# Side-chain substitutions in a minibinder against a cyanobacterial diphosphokinase

The starting design was a 64-residue minibinder whose two helices lay against 2-amino-4-hydroxy-6-hydroxymethyldihydropteridine diphosphokinase, a folate-biosynthesis enzyme from Cyanobacteriota. All structures and binding changes described here were computed by modelling the interface, and none was measured.

Target sequence: MNYSPVAIALGSNLGNSFQILAGALEMLDTTLGVRLEKRSSWYLSAPIGPPQPDYINGCAIASTELTPPQFLATLQHIEHQFGRIRTEHWGPRTLDLDLLLYGDLILDTPDLQIPHPRMGERAFVLVPLAEIAPDWVDPVSQLQIQELLKKVDSSGIVLSNDNSRLG

Starting binder sequence: DKGKKEIYKKIYPILYQFQQRLKKIVIIYSGDKGGISDDFFRIIFAILKFLKSLAEKVEEKIEQ

Folding the sequences together gives this model.
């Protein structure tokens, strides 16, 4: 029986994002073969373009018996469940779940890329991830998450005032 | 005892179905502004965690 540590990014800017994000974490933690180990604070990031609600972003660490494709399928299933509640008129994303890291695995297939190829470029991922896993080594760059964070401009990522909600 | 094992086998799918129904409530009512309070969701989340723990214990009794 082998458990693997997994890092996940979460985001939402449609609906009651805090309830949606908390619900997604509960769906994940109640999945057989998955256990939620840590969750970051929630952070705000400004959307690019016309006026719209800020994104709420965070990260989580889980342990899992699922294979990487099975774990990705679990994330996609949770995203789809929340997406089916949205009205068909808009089709905007209610919930984004990204698989960031799976232990020290490097996998590059058309359907699955681990580590996530844009993790090292995204302050809205690296800020919350460094909160809960600063020492985790990115197997591609061989840099710790906290070192990756130093390489990006994180000035637009701020701690949410509502971190007491559902948490 | 064979009779006890059969009881656990009957209980397991009931626990699973309760979990699935509560998950649907979370999905349907999440993001509904002015609908369901955060505290009510905390109660549902606690029930879900309890049901997962109970289902795992029932599964152990079936498999021993």
């Amino acid at each position: 029986m082998n458990y693997s540590p997994v890092a996940i990014a979460l985001g939402s800017n449609l609906g009651n994002s805090f309830q949606i994000l908390a619900g997604a974490l509960e769906m994940l933690d109640t999945t057989l073969g998955v256990r939620l180990e840590k969750r970051s604070s929630w952070y705000l990031s400004a959307p690019i373009g016309p006026p719209q609600p800020d994104y709420i972003n965070g990260c989580a660490i889980a342990s899992t018996e699922l294979t990487p494709p099975q774990f990705l399928a679990t994330l996609q299933h949770i995203e789809h469940q929340f997406g089916r509640i949205r009205t068909e008129h808009w089709g905007p994303r209610t919930l984004d779940l990204d698989l960031l890291l799976y232990g020290d695995l490097i996998l590059d297939t058309p359907d699955l890329q681990i580590p996530h190829p844009r993790m090292g470029e995204r302050a809205f991922v690296l800020v919350p991830l460094a909160e809960i896993a600063p020492d985790w080594v990115d197997p591609v760059s061989q840099l710790q998450i906290q070192e990756l964070l130093k390489k990006v401009d994180s000035s637009g990522i701020v701690l949410s005032n509502d971190n007491s909600r559902l948490g | 005892d064979k009779g006890k094992k059969e009881i656990y086998k009957k209980i397991y799918p009931i626990l699973y179905q309760f979990q699935q129904r509560l998950k649907k409530i979370v999905i349907i009512y999440s993001g509904d502004k002015g609908g369901i309070s955060d505290d009510f969701f905390r109660i549902i989340f606690a029930i879900l965690k309890f049901l997962k723990s109970l289902a795992e214990k029932v599964e152990e009794k079936i498999e021993q």

The binder mainly covered the target helix bearing Q19, G23, E26, M27 and T30. From the binder's first helix, K23, V26 and I27 met target M27, and the connecting loop hydrogen-bonded to target Q19. From the second helix, F45 lay across target A22, G23 and E26, flanked by the polar contacts of D38, K49 and K52.

Each mutant was made from, and compared with, the best design so far, called the parent. Substitutions always refer to the binder.

## D38Q + K49R

Both positions lay in the second helix. Binder D38 formed a salt bridge with target R165, hydrogen-bonded to Q19 and touched L166, while binder K49 paired with target E26 and D29.

Predicted affinity decreased, and the mutant had no reliable docked position. Glutamine cannot supply the negative charge that complemented R165, a plausible cause, although arginine's bulkier tip at position 49 may also have mattered.

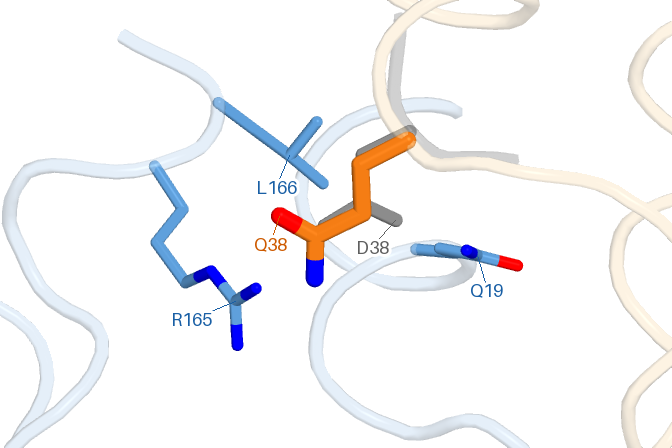
D38Q is shown near target Q19, R165 and L166, with the old side chain gray, the new one orange and target residues blue. In every panel, a dashed line is a polar contact in that particular model; only those that persist from model to model count as bonds in the text.

## L48A

Binder L48, in the second helix, only grazed target M27 and T30.

Shortening it was computed to be favorable, and this mutant became the parent. Alanine packed against target T30, and binder Q19 gained a hydrogen bond to that residue's backbone, though some first-helix packing was lost. A methyl group probably let the helices settle where leucine had been an awkward fit.

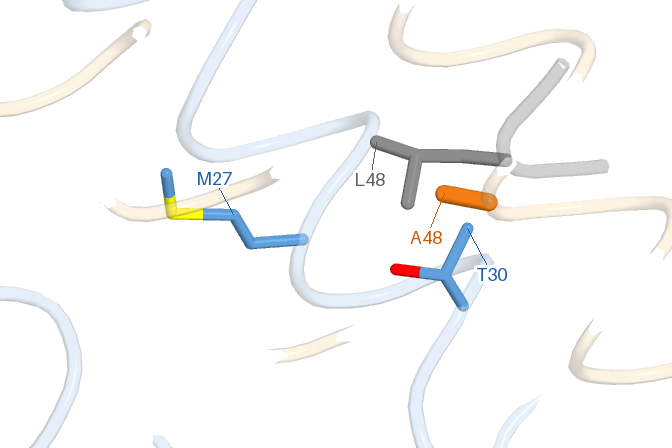
L48A is shown beside target M27 and T30.

## D38K + F45K

In the second helix, binder D38 still paired with target R165, and binder F45 covered target G23, E26 and M27.

The modelled interface deteriorated sharply, leaving no dependable pose. Either substitution could have been responsible: one placed a positive charge opposite arginine, and the other put a flexible, charged chain on a patch suited to a nonpolar ring.

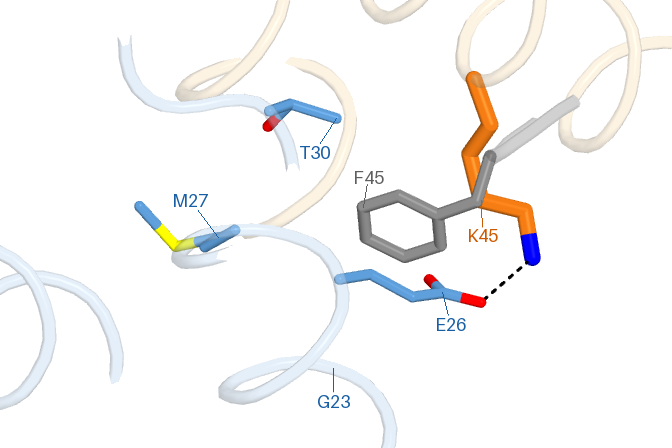
F45K is shown with target G23, E26, M27 and T30.

## G31K + R42L + K49E

Binder G31, ending the first helix, lightly touched target G15. In the second helix, R42 rested on target L166 and K49 formed a salt bridge with target E26.

The combination was predicted to diminish binding greatly, and its placement was uncertain. Glutamate at position 49 would face the acidic target residues E26 and D29, making repulsion a likely contributor, but its effect was not isolated.

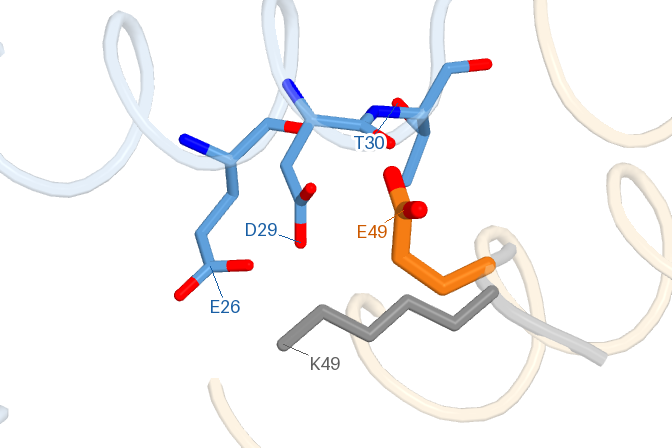
K49E is shown near target E26, D29 and T30, with the mutant overlaid on the parent's pose.

## I27M + R42M + F45W

Binder I27, in the first helix, contacted target M27, Q81 and F82. Binder R42 lay against target L166, and F45 against target G23, E26 and M27.

Predicted affinity fell steeply, and no convincing complex emerged. All the new side chains were hydrophobic, so that property alone was evidently insufficient. Tryptophan may have been too large for its site, though either methionine could share the blame.

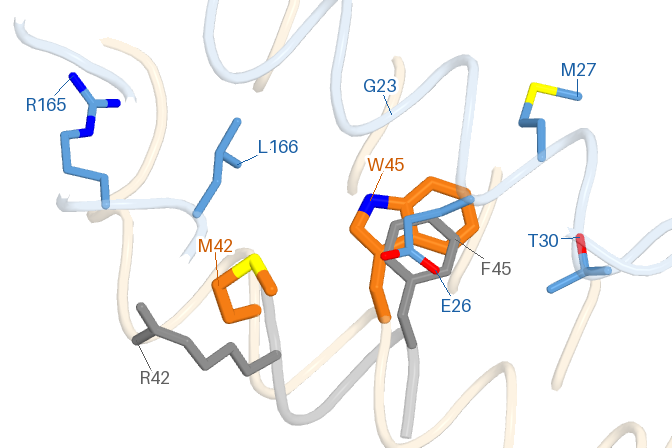
F45W and R42M are shown with target G23, E26, M27, T30, R165 and L166.

## K23R + D32N + D38P

Binder K23, in the first helix, packed against target M27 and hydrogen-bonded to T30. Binder loop residue D32 had no lasting contact, and D38 engaged target R165 and L166.

This mutant was computed to be unfavorable. Arginine hydrogen-bonded to target T30, T31 and the M27 backbone, while asparagine merely brushed target N16 and I85. Proline kept the L166 contact but gave up the salt bridge, and binder K49 lost its pairing with target E26. These losses may have outweighed the new hydrogen bonds.

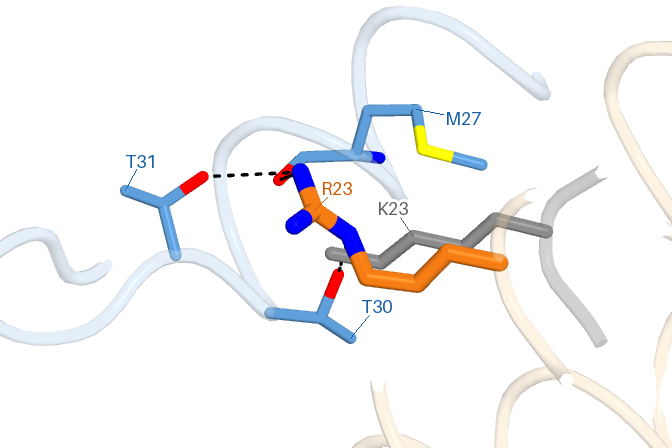
K23R is shown beside target M27, T30 and T31.

## K23R

Here the lysine that touched target M27 and bonded to T30 was replaced on its own.

Again, predicted affinity decreased. Arginine retained the M27 packing but made no hydrogen bond to T30. Since it had made that bond in the preceding mutant, its long side chain may have had difficulty holding one useful orientation.

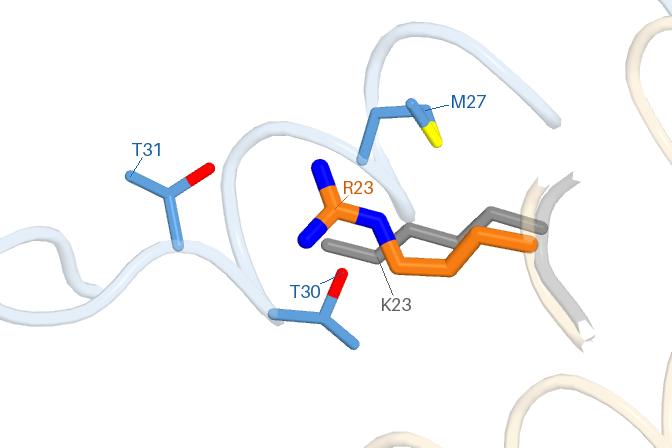
The single substitution K23R is shown with target M27, T30 and T31.

## Q19E

Binder Q19, in the first helix, hydrogen-bonded to the backbone of target T30.

The substitution was computed to be strongly unfavorable, and the binder could no longer be placed with confidence. Glutamate has nearly the shape of glutamine but lacks its amide hydrogen-bond donor. The likely result was a negative charge facing a backbone carbonyl it could not bond to.

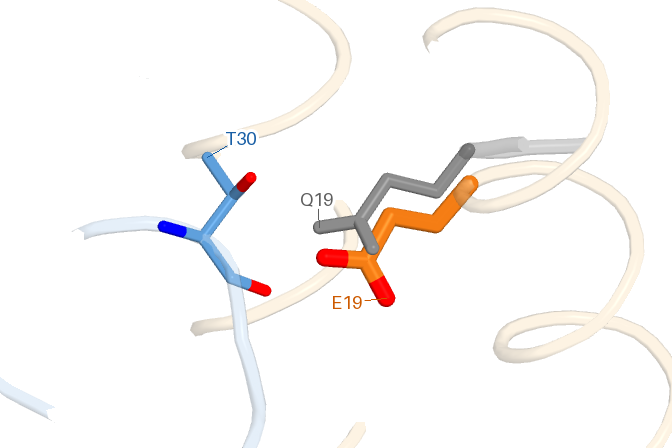
Binder substitution Q19E is shown next to target T30.

## K23H

The parent still had lysine at position 23, against target M27 and T30.

Histidine was predicted to boost binding and was carried forward. It preserved both the M27 packing and the T30 hydrogen bond, so the contacts alone did not explain the gain. A compact ring may have achieved them with less loss of flexibility than lysine or arginine.

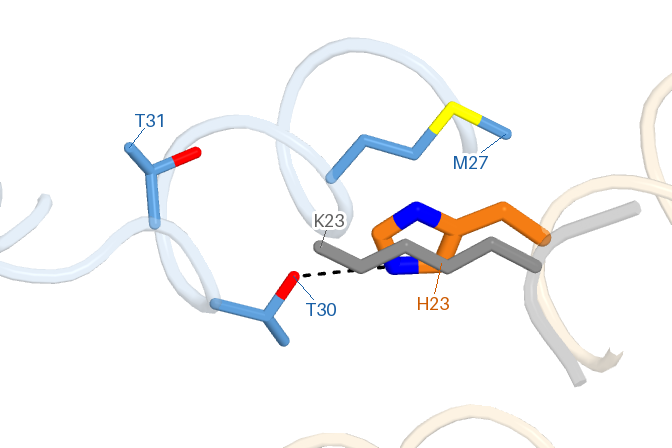
K23H is shown with target M27, T30 and T31.

## A55T + E56F

Late in the second helix, binder A55 packed against target L32, which binder E56 barely reached.

Predicted affinity dropped markedly, with no trustworthy pose remaining. Both side chains grew and may have crowded L32. Threonine's branching also suits a helix less well than alanine.

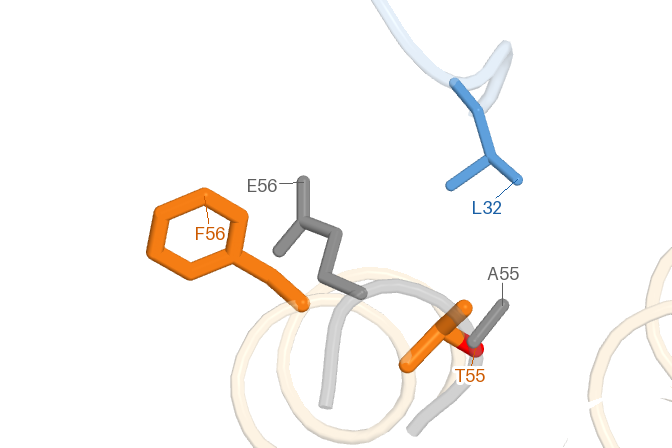
A55T and E56F are shown around target L32.

## Q19H + R42W + K52I

Binder Q19 bonded to the backbone of target T30, and R42 skimmed target R165, L166 and G167. Binder K52, in the second helix, hydrogen-bonded to the backbones of target D29 and V34 and packed against D29, T30 and L32.

Together these were predicted to diminish binding severely, and the docking became uncertain. Isoleucine cannot replace lysine's hydrogen bonds, and histidine may not reproduce glutamine's reach. Neither explanation could be separated from the added bulk of tryptophan.

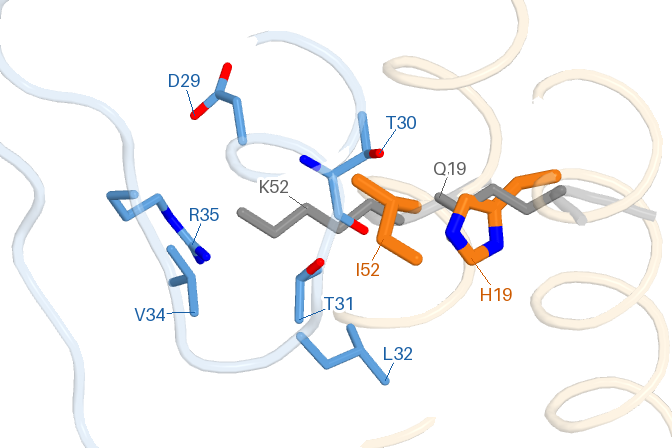
K52I and Q19H are shown with target D29, T30, T31, L32, V34 and R35.

## I27V + R42K

Binder I27 spanned target M27, Q81 and F82, while binder R42 lay loosely against the target's C-terminal residues.

The modelled interface improved, giving a new parent. Valine kept Q81 and F82 but released M27, lysine packed against L166, and binder Q20 gained a hydrogen bond to target H77. Slightly smaller side chains may have allowed better seating, though their individual contributions were unknown.

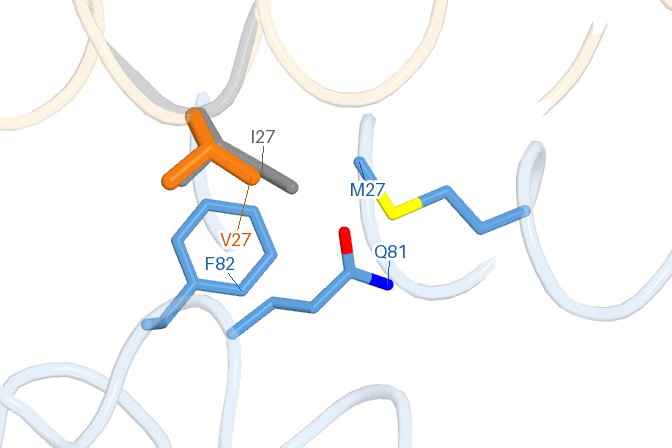
I27V is shown with target M27, Q81 and F82.

## F45V

The ring of binder F45 lay over target G23, E26 and M27.

With valine, predicted affinity decreased drastically. Of those partners it reached only E26. The binder shifted, finding some new packing but losing backbone hydrogen bonds to target N16 and Q19 and the salt bridge to R165. Because glycine has no side chain, target G23 probably left a shallow hollow that phenylalanine filled and valine could not.

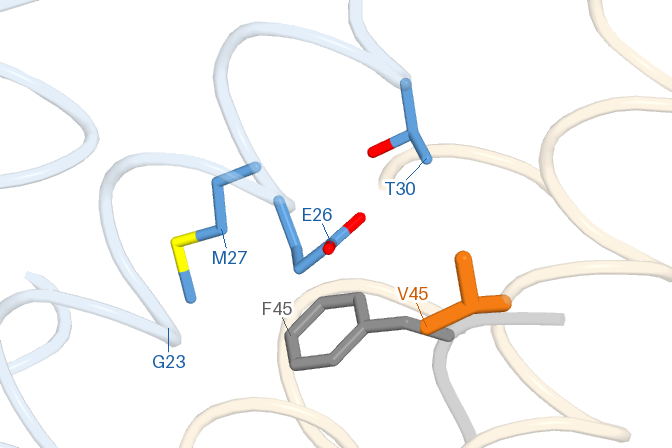
F45V is shown with target G23, E26, M27 and T30.

## A48N

Binder A48 sat against target T30.

Asparagine was computed to be unfavorable. Both it and binder H23 hydrogen-bonded to target E26, but the bonds from binder Q19, Q20 and S30 to target T30, H77 and N16, respectively, disappeared. Like leucine, asparagine seemed too large here, and its new bond apparently came at the expense of better-placed ones.

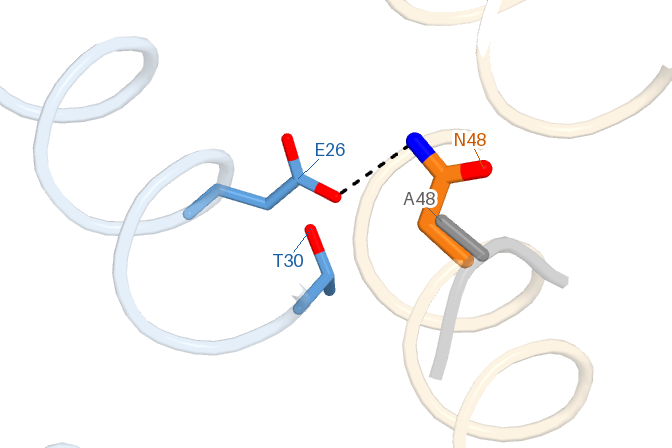
A48N is shown beside target E26 and T30.

## P13A + G31L + E59V

Binder P13 in the first helix and E59 in the second had no persistent target contacts. Binder G31 only brushed target G15.

Predicted affinity increased, and these substitutions were retained. Leucine packed against target T94, valine lightly touched target L32, and alanine remained out of contact. The added packing may have helped, as may removing a proline from a helix, but the credit belonged to the set.

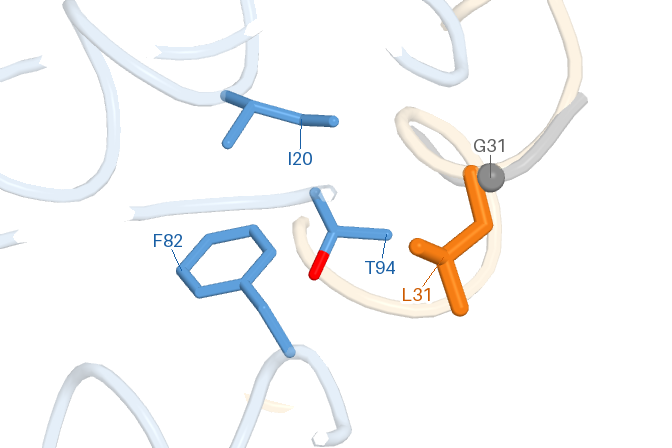
G31L is shown with target I20, F82 and T94.

## Y12L + Q20E + K33P

In the first helix, binder Y12 packed against target L32 and Q20 hydrogen-bonded to target H77. Binder loop residue K33 touched target G15 and bonded through its backbone to N16.

The modelled interface deteriorated greatly. Glutamate kept the H77 bond, but leucine and proline made no steady contacts. The backbone bond between binder S30 and target N16 also went, as did binder L31's contact with target T94. Proline, which lacks a backbone NH, may have disrupted the loop, while leucine perhaps fell short of L32.

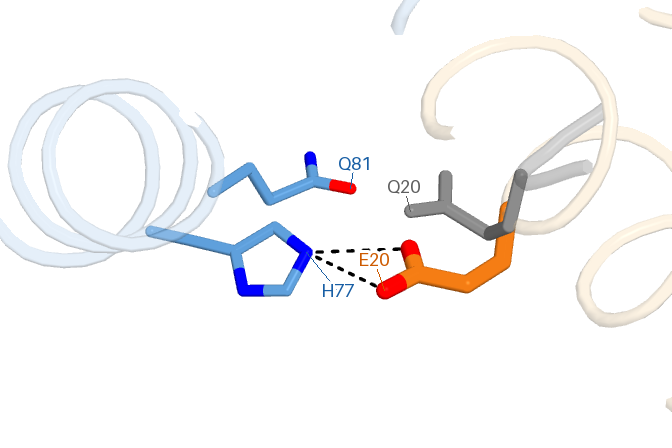
Q20E is shown near target H77 and Q81.

## The final design

The best design carried P13A + K23H + I27V + G31L + R42K + L48A + E59V. Its interface was modelled with confidence, and its predicted binding was far better than that of the starting design.

Final binder sequence: DKGKKEIYKKIYAILYQFQQRLHKIVVIYSLDKGGISDDFFKIIFAIAKFLKSLAEKVVEKIEQ

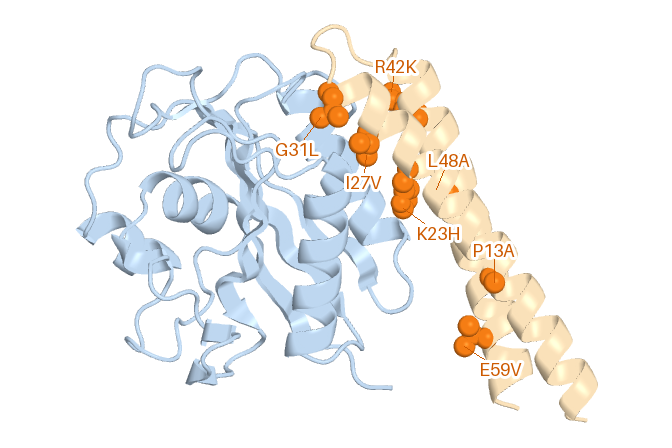
The final complex is shown with the target pale blue, the binder pale orange and side chains that differ from the start as orange spheres.

## What this target wants from a binder

The predictions favored close fit along the target helix from Q19 to T30. Single substitutions gave the clearest guidance: phenylalanine at binder position 45 over target G23 and M27, a small alanine at 48 against target T30, a neutral amide at 19 for the T30 backbone, and histidine at 23 in preference to lysine or arginine.

Combined substitutions gave more tentative support to modest hydrophobic side chains at binder positions 27 and 31, facing target F82 and T94, and lysine at 42 against target L166. The favored designs also kept binder D38 opposite target R165, K49 near target E26 and D29, K52 bonded to the target backbone, Y12 on target L32, and a loop able to hydrogen-bond to target N16 and Q19.

The predictions argued against shrinking binder F45, enlarging A48 or making Q19 acidic. Less directly, they discouraged reversing the charges at binder positions 38 and 49, adding bulk at 55 and 56, and putting proline at 33. New hydrogen bonds were no guarantee of a predicted gain when existing ones were displaced.